Designing an antibody Fv against 5-carboxymethyl-2-hydroxymuconate isomerase

The target is 5-carboxymethyl-2-hydroxymuconate isomerase from Nitrospirota. The site spans a face of β-strands, a short helical stretch and neighboring loops, and it mixes nonpolar, polar and charged side chains.

Target sequence: MPHVVIESTGELQAVYQAFAPMLQRTEGEIVKVQECYLAKSGREALLDAVVIEQGTARSFFIQLKRHETTITVRLLPATDPEKTPAVKKAMALVAGLIRKVYPASRYGKTNLQEYLESPVSM

Starting antibody Fv: VH: EVQLVESGGGLVQPGGSLRLSCAASGFTFSSYNMHWVRQATGKGLEWVSGIITSGKTYYPDSVKGRFTISRENAKNSLYLQMNSLRAGDTAVYYCARGMPGSPSPYGPMDVWGQGTTVTVSS VL: DIQMTQSPSTLSASVGDRVTITCRASQSIFFFLAWYQQKPGKAPKLLIYKASSLHSGVPSRFSGSGSGTEFTLTISSLQPDDFATYYCKQGYDIPTFGQGTKVEIK

A model of the two together, with the target as the first chain:
């Protein structure tokens, strides 16, 4: 199951306030992150994502959870998309946004290392 | 006309087993997520299983390991195998169709059968 | 599990009344909420999905609102066909239903 742990004490409010729609195009592939929703508690957020691969669209949510010393990036189980490279790239874009908002943060446990080192334009 | 018809309910002793069936008609069965929901007499509704179009299955902790949902797309049929039955499993069991266009295993259910009654009594 | 709590448990009303039913989640479920209507001896019927979207064929006097942890179902002018029990259901995680709200004739 795809995931990224980000070591940070930062609040999700700042990620929400910094959010702007993200788009990445490559050959035969479109990755979009279109909207950010923040829970009233400030400890959970959802990001509305769409990927288009070979003309097929997949819509899903990326879930952020804030713990005491970490922010976790996961796929929302309620949408349960096929875990394609495009879906993983969408997660990496969101992880990159968090790192941009909190540049002192560090990546912790992850199985998406390959995607986090990509030269992605923000 | 879209229809779901449950069968296979009955009286069974604690520790016994029972297999419920749901016959679907009026739609392309293989294209829909399917669910079982139960309701004890005079009580509310409880979701007890789901199966998505890929065949992946989902259960709450209350029935996990005892109940098995399955489908036969060629026969337009949904099943619930219930093992290790307890008095608390006594209920009307509804077959339900997941709303079209939703990939979610937890999505809304737009068509329901009339139910079949399971009574677990010693 | 996410607990869903409805209020009131029972509501007495007359034809033409505005009826409001509340559903509260034990944690944020964003907009992953549906409303169902059930009459005695019948299966539930979907009314509202995604907190506020009206299901096909449902009369426009039904509406849903809310997000996060607090949601409402409103019937703008109660009709004889609307005396029933109403359930909310979250689909954010393993689905759970509220305990139900029975709408009875006054």
């Amino acid at each position: 199951m795809p995931h990224v742990v980000i070591e940070s004490t930062g609040e999700l409010q700042a990620v929400y306030q910094a959010f702007a729609p993200m788009l990445q195009r490559t050959e035969g592939e479109i990755v979009k992150v279109q909207e950010c929703y923040l829970a009233k508690s400030g400890r959970e957020a959802l990001l509305d994502a769409v990927v288009i691969e070979q003309g097929t669209a997949r819509s899903f949510f990326i879930q952020l959870k804030r713990h005491e010393t970490t922010i976790t990036v996961r796929l929302l189980p309620a949408t349960d998309p096929e875990k394609t490279p495009a879906v993983k790239k969408a997660m990496a874009l969101v992880a990159g946004l968090i790192r941009k908002v909190y540049p002192a943060s560090r990546y912790g446990k992850t199985n998406l290392q390959e995607y986090l080192e990509s030269p992605v334009s923000m | 006309e879209v229809q779901l018809v449950e069968s296979g309910g009955g009286l069974v002793q604690p520790g016994g087993s029972l297999r419920l069936s749901c016959a679907a008609s009026g739609f392309t069965f293989s294209s829909y997520n399917m669910h079982w929901v139960r309701q004890a007499t005079g009580k509310g509704l409880e979701w007890v299983s789901g199966i998505i179009t890929s065949g992946k299955t989902y259960y709450p902790d209350s029935v996990k390991g005892r109940f098995t949902i399955s489908r036969e797309n060629a026969k337009n049929s949904l099943y619930l195998q219930m093992n290790s039955l307890r008095a608390g499993d006594t209920a009307v069991y509804y077959c339900a169709r997941g709303m079209p266009g939703s990939p979610s295993p937890y999505g809304p259910m737009d068509v329901w059968g009339q139910g079949t009654t399971v009574t677990v009594s010693s | 599990d996410i607990q869903m709590t409805q209020s009131p448990s029972t509501l007495s009303a007359s034809v033409g009344d505005r009826v409001t039913i509340t559903c509260r989640a034990s944690q944020s479920i964003f907009f992953f909420l549906a409303w169902y209507q059930q009459k005695p001896g019948k299966a539930p019927k979907l009314l509202i999905y995604k907190a506020s979207s009206l299901h096909s064929g449902v009369p426009s006097r039904f509406s849903g609102s809310g997000s996060g942890t607090e949601f409402t179902l409103t019937i703008s002018s109660l009709q004889p066909d609307d005396f029933a029990t109403y359930y909310c259901k979250q689909g954010y995680d393993i689905p759970t239903f509220g305990q139900g709200t029975k709408v009875e004739i006054k």

Binder residues are marked VH (heavy chain) or VL (light chain), and unmarked residues belong to the target. Numbering runs sequentially along each chain and follows no antibody scheme. Each step edits the best design so far, called the baseline, and is compared with it. All structures and binding effects here are computed, and only experiments could confirm them.

1. VL F32, in CDR-L1, rests against target L46, F61 and L76. What does VL F32→W do? Result: The edit is computed to be unfavorable and is dropped. Tryptophan keeps the same partners and also reaches A78, so the contacts alone do not explain the decline. Its larger ring may fit this nonpolar patch less comfortably.

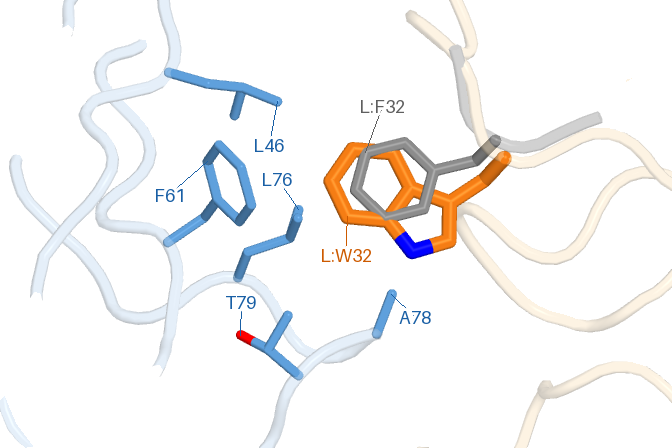
VL F32→W near target L46, F61, L76 and A78, with the old side chain gray, the new one orange and target residues blue. These views use one predicted model apiece and draw its polar contacts as dashes; the text follows the consensus of the predictions, so the two can differ.

2. VH Y58, in CDR-H2, hydrogen-bonds to target D80, while VH Y106, in CDR-H3, lies against P77 and A78. How does VH Y58→L + VH Y106→L fare? Result: Computed binding goes down, and the baseline stands. VH L58 has no lasting contact and VH L106 keeps only A78, although VH K56 now leans on D80. The lost hydrogen bond, the reduced packing or both could be responsible.

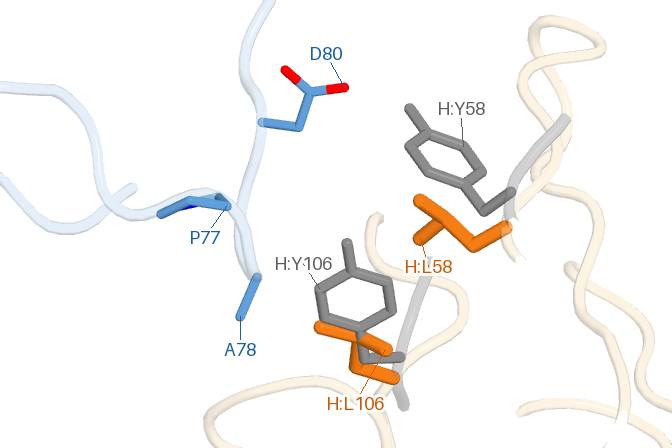
VH Y58→L + VH Y106→L beside target P77, A78 and D80.

3. VH P103, in CDR-H3, only grazes target T79. What follows from VH P103→K? Result: Predicted binding is essentially unchanged, and the proline stays. The lysine finds no stable partner in this design, so giving up a marginal contact probably costs little and gains little.

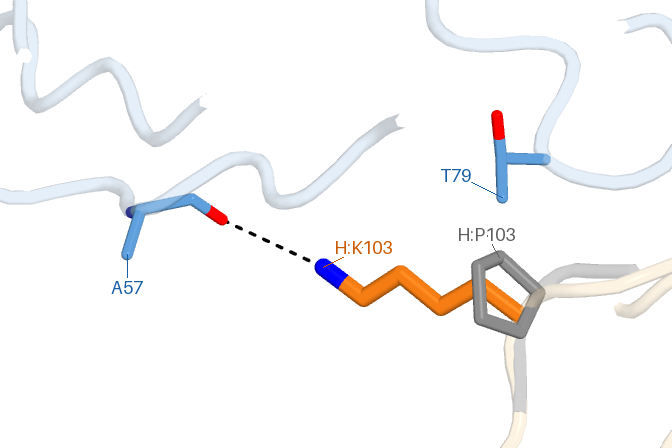
VH P103→K with target A57 and T79.

4. VH Y58 still bonds to target D80, and VH Y106 still meets P77 and A78. What about VH Y58→L + VH Y106→F? Result: The pair is computed to be about neutral and is not adopted. The VH Y58 bond disappears, VH F106 contacts A78, and VH P103 settles against T79. This variant differs from step 2 only at VH 106, suggesting that an aromatic ring serves better there than leucine.

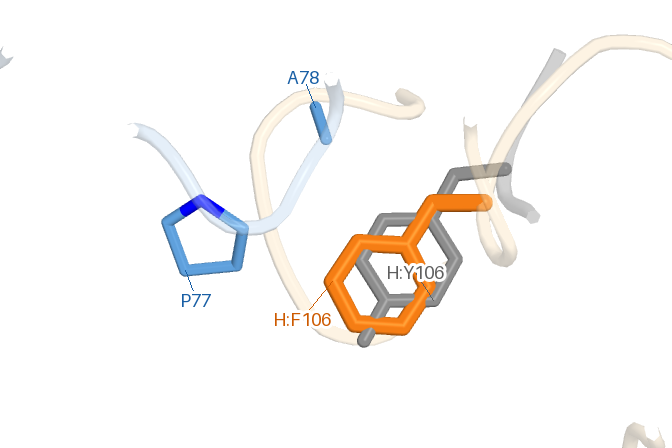
VH Y106→F next to target P77 and A78.

5. VH Y106 covers target P77 and A78, and VL F32 covers L46, F61 and L76. What is the effect of VH Y106→N + VL F32→V? Result: The pair is predicted to impair binding severely and is discarded. The antibody can no longer be placed reliably on the target. Removing a ring from each chain probably strips away too much packing, though this step cannot divide the blame.

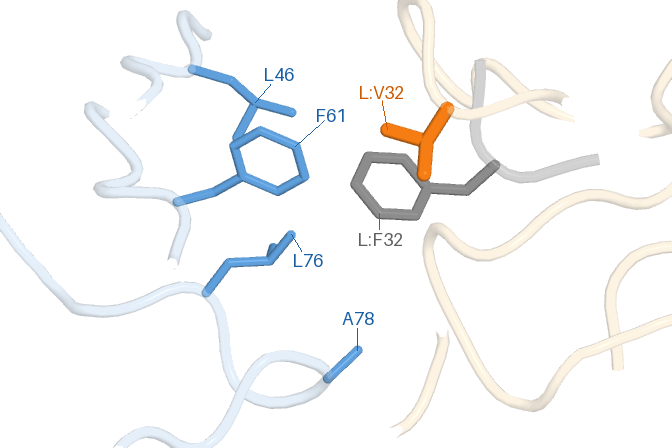
VL F32→V among target L46, F61, L76 and A78.

6. VH S104, in CDR-H3, hydrogen-bonds to the backbone of target A78. What happens with VH S104→N? Result: The edit is predicted to diminish binding, so serine remains. Asparagine merely brushes A78. VH P103 gains contact with S59, but VL Y92 loses its packing against E44 and L46. In this setting, the longer side chain may both break the bond and shift how the antibody sits.

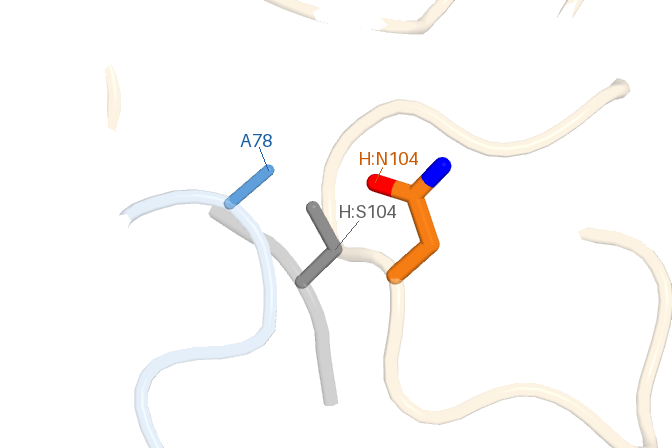
VH S104→N beside target A78.

7. VL F31, in CDR-L1, sits against target Y37 and F61. How does VL F31→M compare? Result: Computed binding goes down sharply, and the edit is rejected. No dependable bound arrangement emerges. Methionine is nonpolar but flexible, and it likely cannot replace a flat, rigid ring against these aromatic partners.

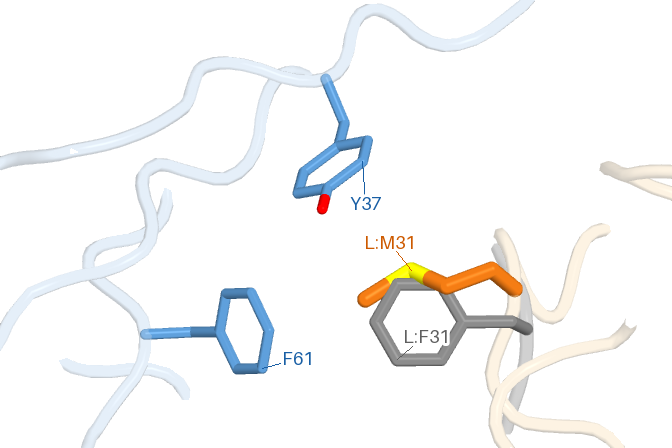
VL F31→M with target Y37 and F61.

8. VL I29, in CDR-L1, has no persistent target contact. VL Y92, in CDR-L3, hydrogen-bonds to target E44 and Q63 and presses against E44, L46 and L76. What does VL I29→D + VL Y92→F do? Result: The pair is computed to be strongly unfavorable, and the baseline holds. The structure of the complex becomes uncertain. Phenylalanine lacks the hydrogen-bonding hydroxyl, while aspartate may unsettle CDR-L1 by replacing a side chain that usually points inward. Either could account for the loss.

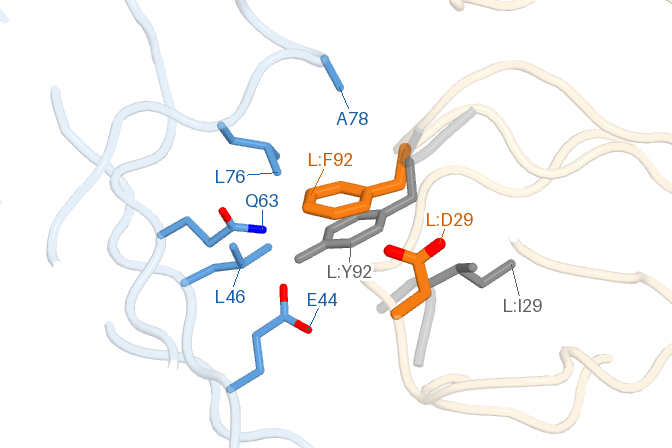
VL I29→D + VL Y92→F laid onto the baseline pose, near target E44, L46, Q63 and L76.

9. VL F31 contacts the rings of target Y37 and F61. What comes of VL F31→W? Result: The edit is predicted to improve binding and joins the baseline. Tryptophan touches the same residues, so no new partner explains the gain. Taken with the methionine of step 7, the outcome suggests that this spot rewards a broad aromatic surface.

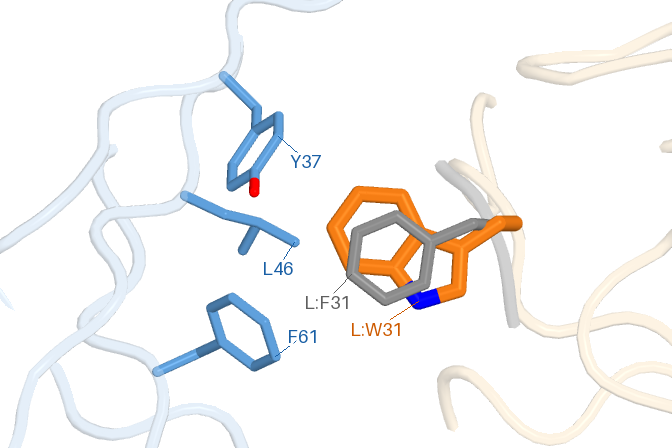
VL F31→W near target Y37, L46 and F61.

10. In this baseline, VL F32 touches target L46, F61, L76 and A78. How does VL F32→R fare? Result: It is predicted to diminish binding greatly and is set aside. The variant has no trustworthy placement from which to read contacts. A charged group probably pays heavily for shedding water in a patch whose side chains offer it no polar partner.

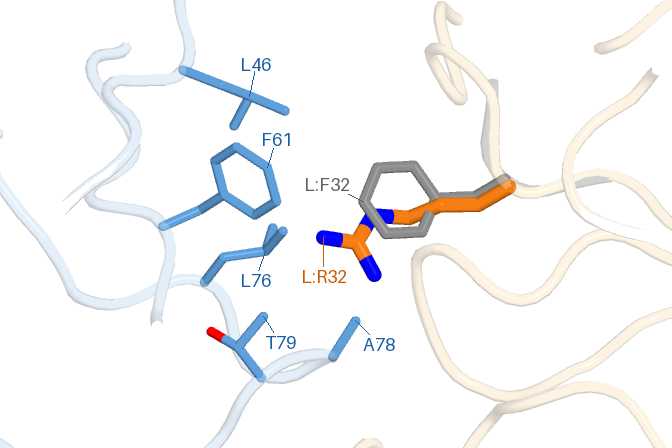
VL F32→R laid onto the baseline pose, near target L46, F61, L76 and A78.

11. VH P105, in CDR-H3, lightly brushes target P77, A78 and D80. What is the effect of VH P105→K? Result: Computed binding goes up, and the edit is carried forward. The lysine forms a salt bridge with D80, lies along A78 and D80, and hydrogen-bonds to the backbone of P77. Its own backbone also bonds to that of A78. VH P103 gains packing against S59 and T79, while VH Y106 loses P77. The benefit plausibly comes from pairing opposite charges and from supplying a backbone NH, which proline lacks.

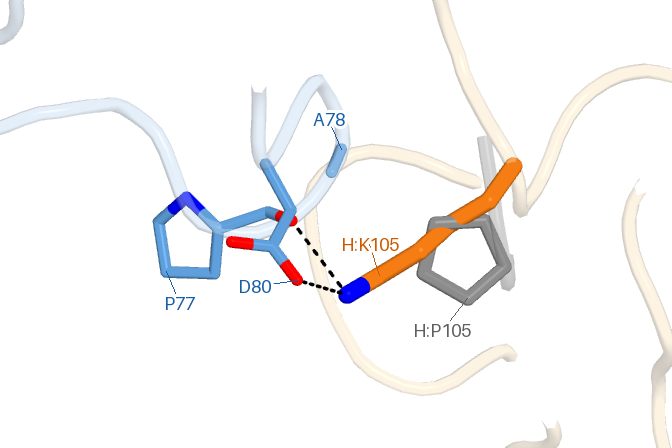
VH P105→K alongside target P77, A78 and D80.

12. VL F32 now lies against target L46, F61 and L76. What does VL F32→V do by itself? Result: The edit is computed to be highly unfavorable, so phenylalanine stays. No reliable binding geometry is found. Short, branched valine probably cannot span the patch that the ring covers, which may also have contributed to the loss in step 5.

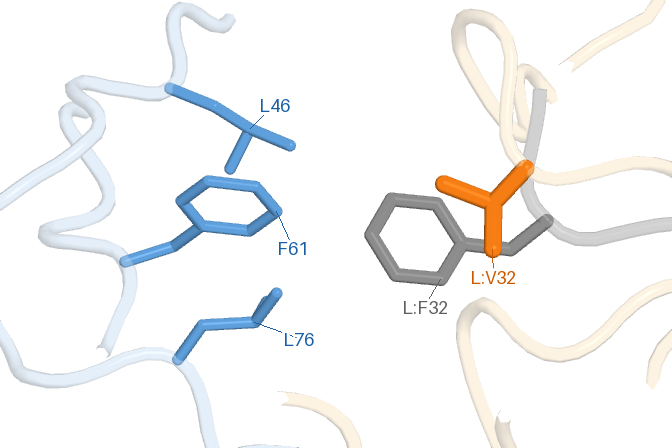
VL F32→V with target L46, F61 and L76.

13. VH Y106 rests on target A78. What follows from VH Y106→L alone? Result: The edit is predicted to impair binding greatly and is dropped. Leucine hardly reaches A78, VH P103 loses T79, and the salt bridge between VH K105 and D80 disappears. The ring may therefore brace CDR-H3 so that its neighbors can engage, a reading consistent with steps 2 and 4.

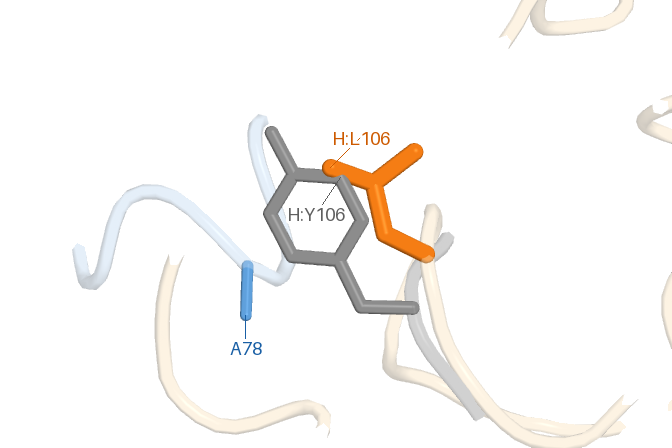
VH Y106→L next to target A78.

14. VH P103 contacts target S59 and T79, while VH S104 now only skims A78 and T79. How does VH P103→K + VH S104→N compare? Result: The pair is predicted to boost binding, and both edits enter the baseline. VH K103 forms a salt bridge with D48, hydrogen-bonds to S59 and stretches across S59, F60, F61 and T79. VH N104 nestles against A78. Tried singly on the starting design, these edits are computed to be neutral (step 3) and unfavorable (step 6). They may depend on each other or on the edits adopted since, perhaps because VH K105 repositions the loop, so neither can take sole credit.

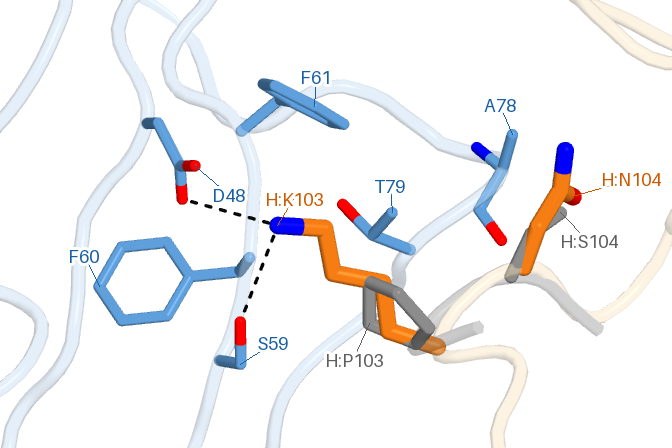
VH P103→K + VH S104→N among target D48, S59, F60, F61, A78 and T79.

15. VL F30, in CDR-L1, spreads over target Y37, L38, A39, E44, A45 and L46. What happens with VL F30→L? Result: Computed binding goes down, and the baseline is retained. Leucine keeps only E44 and L46. VL W31 picks up contact with L46 as VL Y92 loses it. The smaller side chain apparently leaves much of this strand surface uncovered.

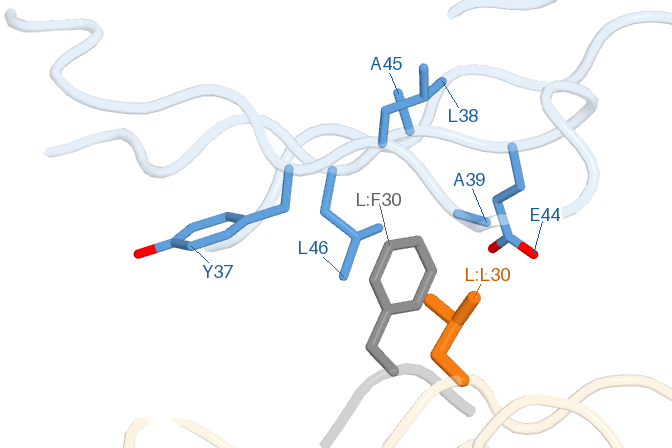
VL F30→L near target Y37, L38, A39, E44, A45 and L46.

16. VH K103 pairs with target D48 and touches S59, F60, F61 and T79, while VH K105 pairs with D80 and bonds to P77 and A78. What about VH K103→G + VH K105→S? Result: The pair is computed to be unfavorable, and both lysines stay. VH G103 just grazes A78 and T79, VH S105 keeps only the backbone bond to A78, and VH K56 gains packing against D80. Losing the salt bridges and the long side chains is the likely cost, although the share of each edit is unknown.

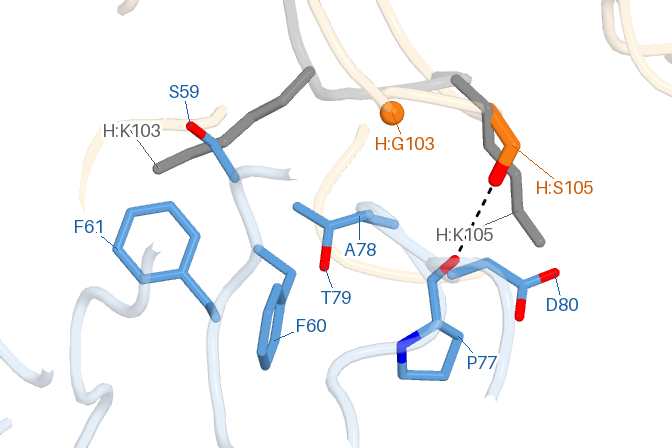
VH K103→G + VH K105→S with target S59, F60, F61, P77, A78, T79 and D80.

17. VL F32 meets target L46, F61 and L76. What does VL F32→Y do? Result: The edit is predicted to diminish binding steeply and is not kept. Tyrosine retains only L76. VH K103 loses its salt bridge to D48 and its hold on S59, although VH K105 and VH Y106 gain packing against P77. The added hydroxyl may fit poorly in the nonpolar patch, displacing the ring and disturbing CDR-H3 as well.

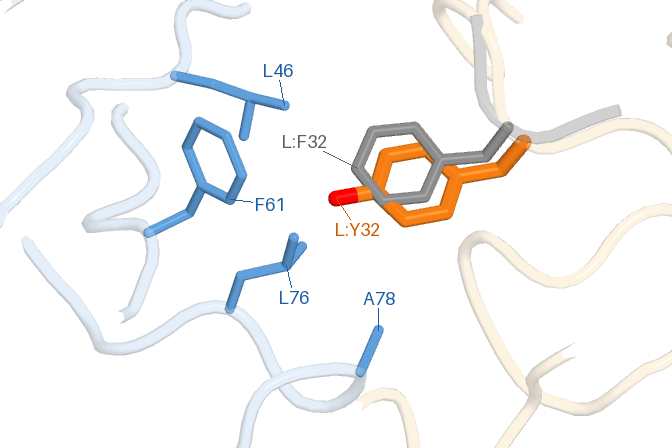
VL F32→Y beside target L46, F61, L76 and A78.

The best design is the baseline from step 14, carrying VL F31→W + VH P103→K + VH S104→N + VH P105→K. It is predicted to bind far better than the starting design, and its interface is modelled with confidence.

Final sequence: VH: EVQLVESGGGLVQPGGSLRLSCAASGFTFSSYNMHWVRQATGKGLEWVSGIITSGKTYYPDSVKGRFTISRENAKNSLYLQMNSLRAGDTAVYYCARGMPGSKNKYGPMDVWGQGTTVTVSS VL: DIQMTQSPSTLSASVGDRVTITCRASQSIFWFLAWYQQKPGKAPKLLIYKASSLHSGVPSRFSGSGSGTEFTLTISSLQPDDFATYYCKQGYDIPTFGQGTKVEIK

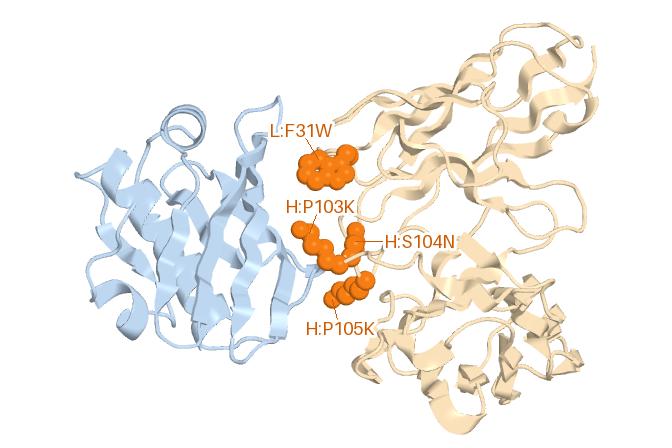
The whole final complex, with the target pale blue, the binder pale orange and side chains that differ from the start as orange spheres.

On the target's strand face, the predictions favor aromatic side chains matched to each position. VL F30 covers the surface around Y37 and L46, and the broader VL W31 suits Y37 and F61. VL 32 prefers phenylalanine against L46, F61 and L76, and the larger, smaller, charged and hydroxylated replacements tried all lower computed binding. VL Y92 bonds to E44 and Q63, though its contribution is never isolated.

In CDR-H3, the predictions favor lysines reaching the target's acids, VH K103 toward D48 and VH K105 toward D80, with VH N104 and an aromatic ring at VH 106 against A78. VH K56 and VH Y58 also engage D80, although the former sits near the like charge of target K83 and the latter appears replaceable in step 4.

The predictions argue against trading the rings of CDR-L1 or VH 106 for aliphatic side chains, adding polarity at VL 32, or shortening both CDR-H3 lysines. They also support retrying CDR-H3 edits in combination once a neighboring residue has changed.